Nanobody replacements at the surface of the endonuclease VapC

A loop tryptophan, next to a stretch of helical surface, marks this site on the bacterial tRNA(fMet)-specific endonuclease VapC.

Target: MISALIDTHAFVWFLTDDPQLSSPAHAFIYDHWRQGNLLAVSAISIVEIVYLEEKGRIPSGFVSSVVTLFSEHWQFPFVLVPLDMSILQILPQIPRTSVPDMPDRIIVATAKALDVPLVTKDQNIHQSGLVPVIW

Starting nanobody: QVQLVESGGGLVQAGGSLRLSCAASGFTENIFAMHWYRQAPGKEREWVAAIFTKGDITHYADSVKGRFTISRDNAKNTVYLQMNSLKPEDTAVYYCNVFLLGGGSDGGNYWGQGTQVTVSS

Numbering is sequential along each chain, not by an antibody scheme. That tryptophan, target Trp74, initially meets the nanobody's His35, Tyr37, Trp47 and Phe99. All structures and binding effects here are computed from modelled interfaces, not measured. Each variant carries replacements in the nanobody and is compared with the reference, the best design so far, which changes only where stated.

1. What does p.Phe99Gly in CDR3 do? Result: the variant is expected to be a much weaker binder. Phe99 lies against target Ser65, Thr68, Leu69 and Trp74, and without its ring the nanobody cannot be placed reliably. Glycine probably leaves a gap and loosens the loop.

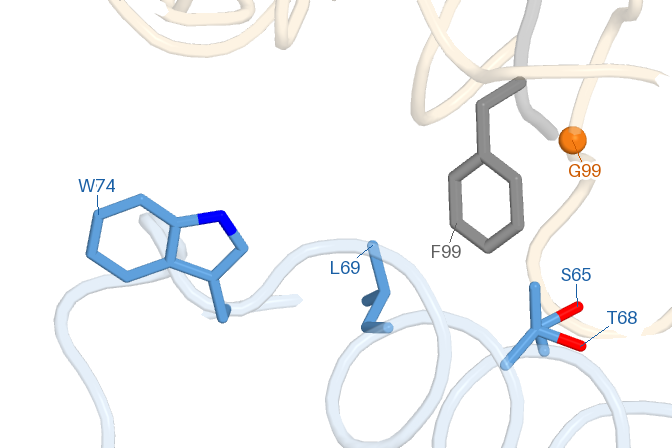
Position 99 in p.Phe99Gly beside target Ser65, Thr68, Leu69 and Trp74, with the old side chain gray, the new residue orange and the target's residues blue. The close-ups each come from a single predicted structure, whose polar contacts are dashed; the description keeps to bonds found in a majority of the models.

2. How does p.Phe32Tyr in CDR1 fare with p.Phe52Leu in CDR2? Result: a large predicted loss. Phe32 rests among target Leu15, Leu69 and Phe76, and Phe52 against target Trp33. The variant's pose is uncertain, so a hydroxyl in nonpolar surroundings and a missing ring are both possible causes.

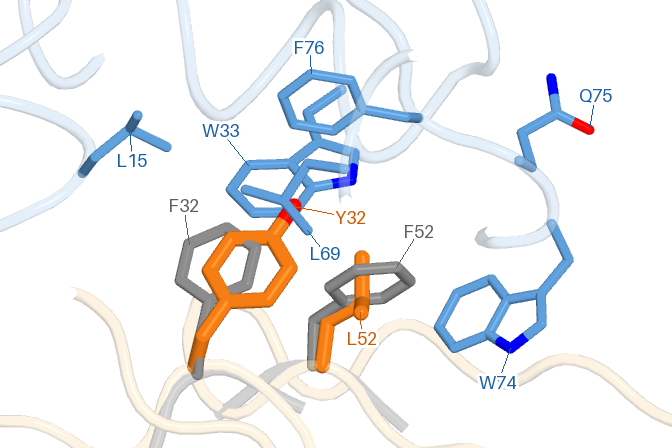
The p.Phe32Tyr and p.Phe52Leu replacements with target Leu15, Trp33, Leu69 and Phe76.

3. What follows from p.Gly55Tyr in CDR2 with p.Phe99Ser? Result: predicted binding is reduced. Gly55 only grazes target Tyr30 and Arg34, and no dependable pose shows what tyrosine does there. Losing the Phe99 ring again is a plausible cause, though it is not isolated.

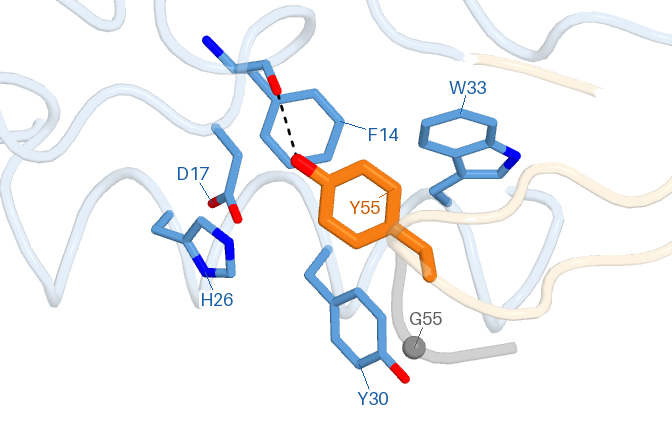
The p.Gly55Tyr replacement among target Phe14, Asp17, His26, Tyr30 and Trp33.

4. What happens with p.Gly103Ala and p.Gly107Tyr in CDR3? Result: the variant is predicted to bind more weakly. Ala103 gains a backbone hydrogen bond to target Ser60, while Tyr107 trades glycine's backbone bond to target Thr68 for contact with target Gly61 and Ser64. The nanobody's Leu100 also loses its backbone bond to target Ser65, suggesting that the added bulk displaces the loop.

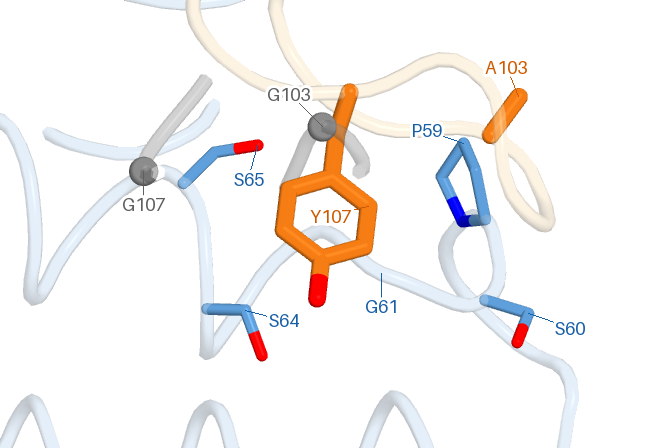
The p.Gly103Ala and p.Gly107Tyr replacements near target Ser60, Gly61 and Ser64, with the old binder overlaid on the new pose.

5. How does p.Phe52Tyr combine with p.Gly102Glu in CDR3? Result: predicted binding is essentially unchanged. Tyr52 keeps the contact with target Trp33 and adds a hydrogen bond to the backbone of target Trp74. Glu102 reaches target Pro59, and Leu101 takes over its backbone bond to target Ser65. Lost hydrogen bonds from His59 to target Trp33 and Gly107 to target Thr68 may offset these additions.

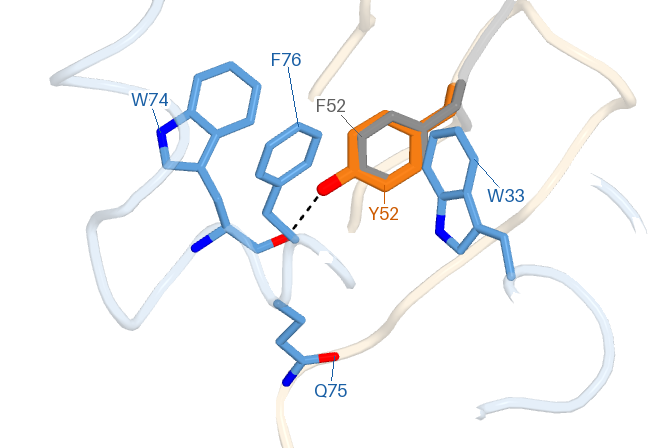
The p.Phe52Tyr replacement beside target Trp33, Trp74, Gln75 and Phe76.

6. What is the effect of p.Leu100Ile with p.Gly107Phe, both in CDR3? Result: a predicted loss. The backbone bonds from these positions to target Ser65 and Thr68 disappear, with little in return: Ile100 holds no lasting contact and Phe107 merely brushes target Ser65. Either side chain may disturb the loop's shape.

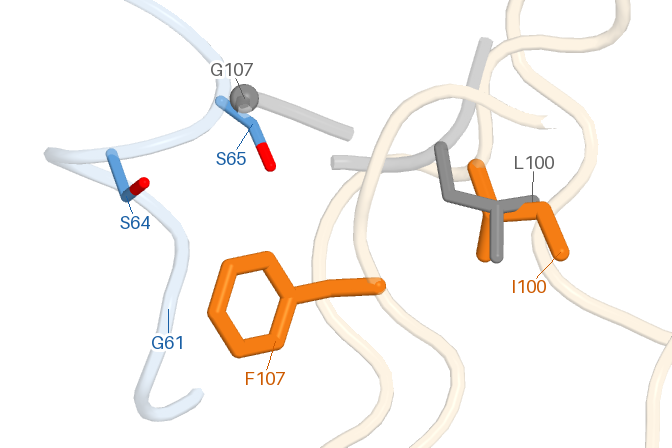
The p.Leu100Ile and p.Gly107Phe replacements near target Gly61, Ser64 and Ser65, with the old binder overlaid on the new pose.

7. What does p.Gly102Ile do alone? Result: the variant is predicted to bind more tightly and becomes the reference. As with glutamate, the side chain meets target Pro59 and the backbone bond to target Ser65 passes to Leu101. A nonpolar group plausibly suits the proline ring, and this time no contacts are lost elsewhere.

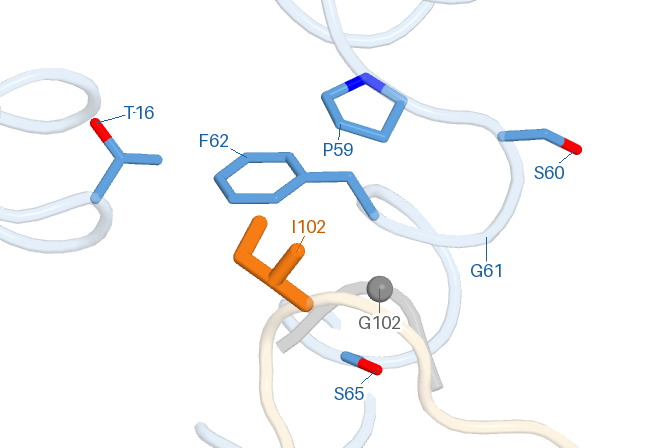
The p.Gly102Ile replacement near target Pro59, Phe62 and Ser65.

8. How does p.Ile57Thr in CDR2 fare with p.Phe99Ile? Result: predicted binding is greatly reduced. Ile57 lies across target Tyr30, Trp33 and Arg34, where threonine offers less nonpolar surface, and isoleucine at 99 lacks the ring's flat face. With no credible pose, the two effects cannot be separated.

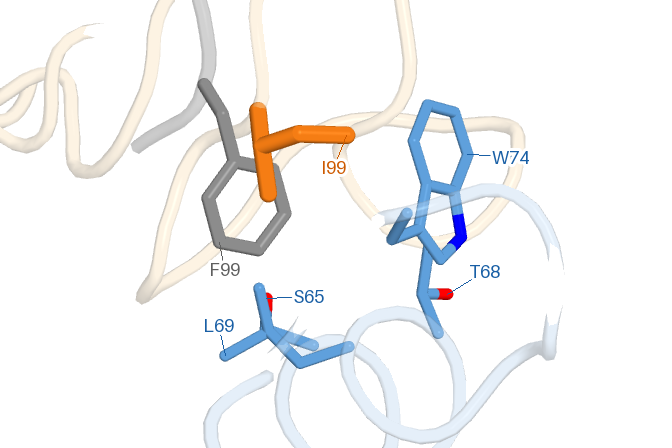
The p.Phe99Ile replacement beside target Ser65, Thr68, Leu69 and Trp74.

9. What comes of p.Lys54Arg in CDR2 with p.Phe99Gln? Result: this variant is expected to be a weaker binder. Arg54 retains the salt bridge to target Asp17 and the bond to target Phe14's backbone, but loses lysine's packing against target Phe14 and Tyr30. Gln99 still reaches target Thr68, Leu69 and Trp74, yet its polar amide is probably a poor substitute for a ring.

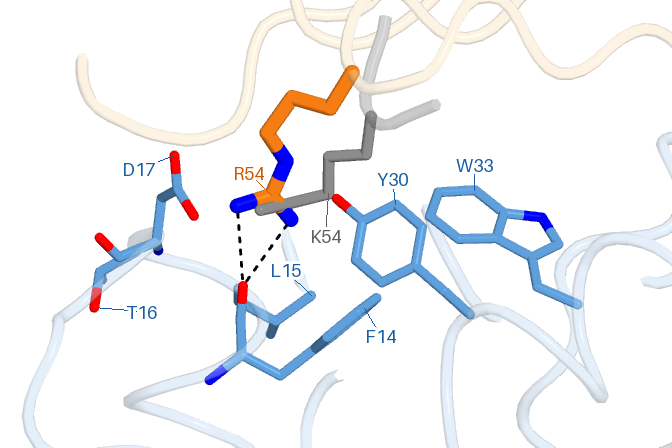
The p.Lys54Arg replacement among target Phe14, Asp17 and Tyr30.

10. What if p.Lys54Arg accompanies p.Phe32Leu? Result: the variant is predicted to bind far more weakly. Leu32 keeps only target Leu69, giving up Leu15 and Phe76, while Arg54 holds target Asp17 but leaves Phe14. The pose shifts, and framework residues Tyr37 and Trp47 lose target Trp74. The smaller side chain at 32 may underfill its site, although arginine could contribute.

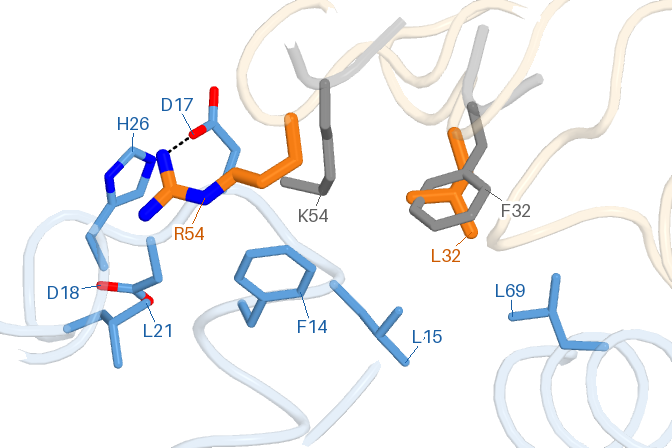
The p.Phe32Leu and p.Lys54Arg replacements with target Phe14, Leu15, Asp17, His26 and Leu69.

11. How does p.Gly55Tyr fare with p.Asn109Lys in CDR3? Result: predicted binding is improved, and both replacements enter the reference. Tyr55 settles against target Phe14, Tyr30 and Trp33, hydrogen bonding to Phe14's backbone. Where asparagine made only glancing contact, Lys109 lies along target Thr68 and Trp74 and forms a salt bridge with target Glu72. Both aromatic packing and charge pairing may help.

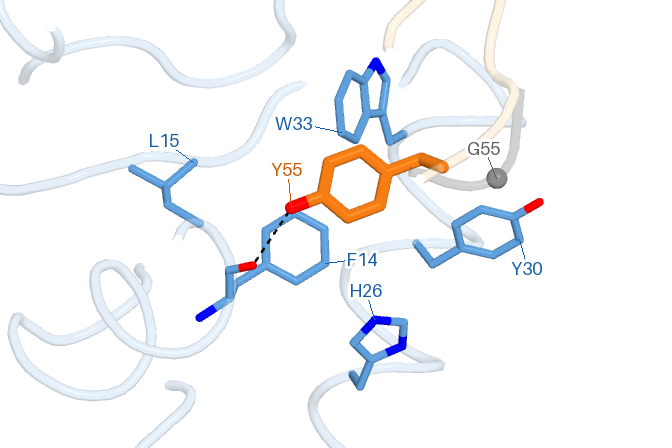
The p.Gly55Tyr replacement against target Phe14, Tyr30 and Trp33.

12. What do p.His59Val in CDR2 and p.Leu101Gln in CDR3 do? Result: a large predicted loss. In the reference, His59 hydrogen bonds to target Trp33, and Leu101 nestles against target Leu15 and Phe62. The variant binds in a different modelled pose, with Val59 near target Gly61, Ser64 and Ser65 and Gln101 disengaged. Either mismatch in polarity could be responsible.

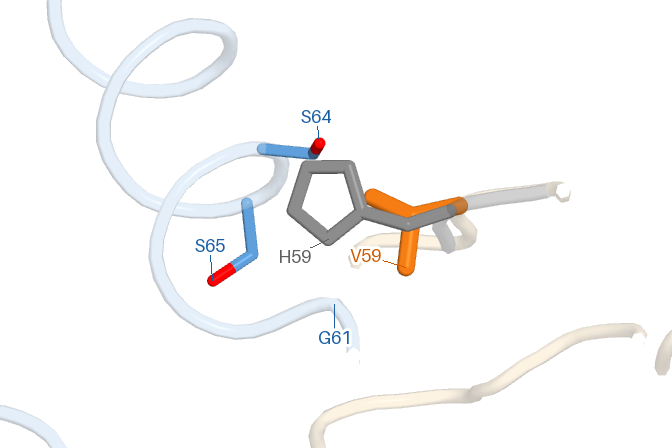
The p.His59Val replacement near target Gly61, Ser64 and Ser65, with the old binder overlaid on the new pose.

13. What is the effect of p.Lys109Glu? Result: the variant is expected to be a much weaker binder. Glutamate still touches target Thr68 and Trp74, but the salt bridge to target Glu72 is gone, as is Tyr37's hydrogen bond to that residue. Repulsion between the two carboxylates is the likely explanation.

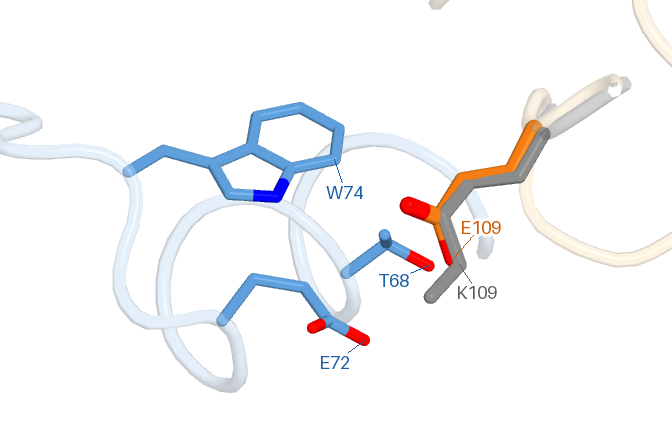
The p.Lys109Glu replacement beside target Thr68, Glu72 and Trp74.

14. What does p.Ala33Thr in CDR1 do? Result: no appreciable predicted change, so it is not kept. Alanine has no persistent target contact, and threonine only skims target Trp74. Hydrogen bonds elsewhere rearrange, apparently without net benefit.

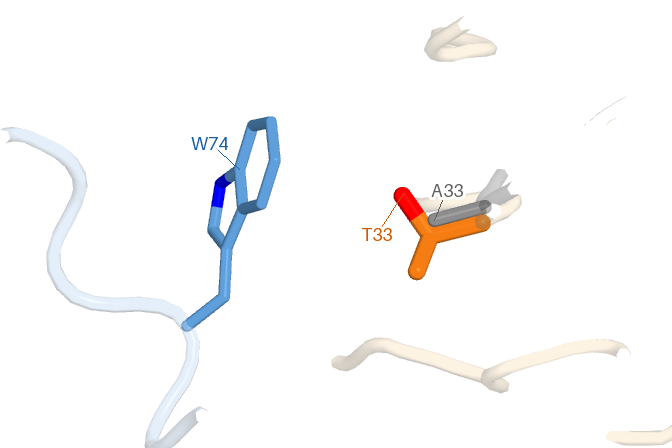
The p.Ala33Thr replacement near target Trp74.

15. How does p.Ala33Thr fare with p.Phe52Tyr? Result: a predicted gain, and both are kept. Tyr52 preserves the ring contacts with target Trp33 and Phe76 and again bonds to the backbone of target Trp74, which Thr33 just grazes. Since threonine alone is neutral, the new hydroxyl at 52 probably matters, though it may need Thr33 alongside.

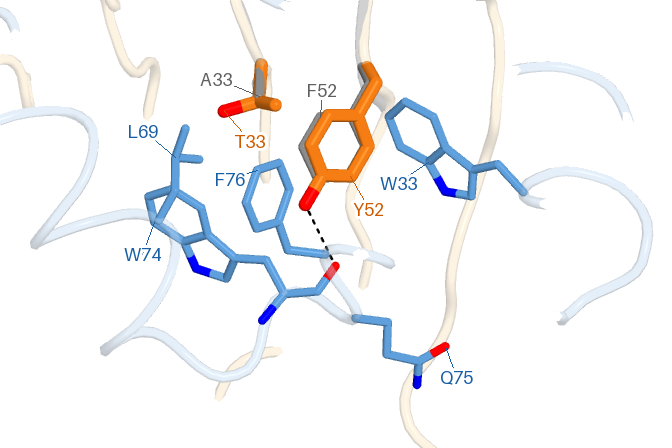
The p.Ala33Thr and p.Phe52Tyr replacements with target Trp33, Trp74 and Phe76.

The best design carries p.Ala33Thr, p.Phe52Tyr, p.Gly55Tyr, p.Gly102Ile and p.Asn109Lys. It is predicted to bind far more tightly than the start, with a confidently modelled interface.

Final nanobody: QVQLVESGGGLVQAGGSLRLSCAASGFTENIFTMHWYRQAPGKEREWVAAIYTKYDITHYADSVKGRFTISRDNAKNTVYLQMNSLKPEDTAVYYCNVFLLIGGSDGGKYWGQGTQVTVSS

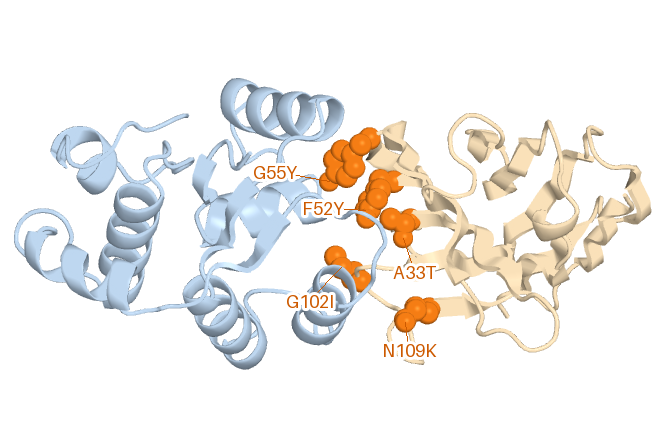
The whole final complex, with the target pale blue, the binder pale orange and side chains that differ from the start as orange spheres.

Against this target, the predictions favor aromatic packing supported by well-placed polar groups. The clearest preferences are Phe99 against target Leu69 and Trp74, nonpolar Ile102 at target Pro59, and positive Lys109 facing target Glu72. Combined replacements also support Tyr52 and Tyr55, whose rings meet target Trp33 while they hydrogen bond to the target backbone. More tentatively, they favor retaining nonpolar Phe32, Ile57 and Leu101, hydrogen-bonding His59, and Lys54 opposite target Asp17. They argue against removing the ring at 99, placing an acid at 109 and, less certainly, putting a bulky aromatic in place of Gly107.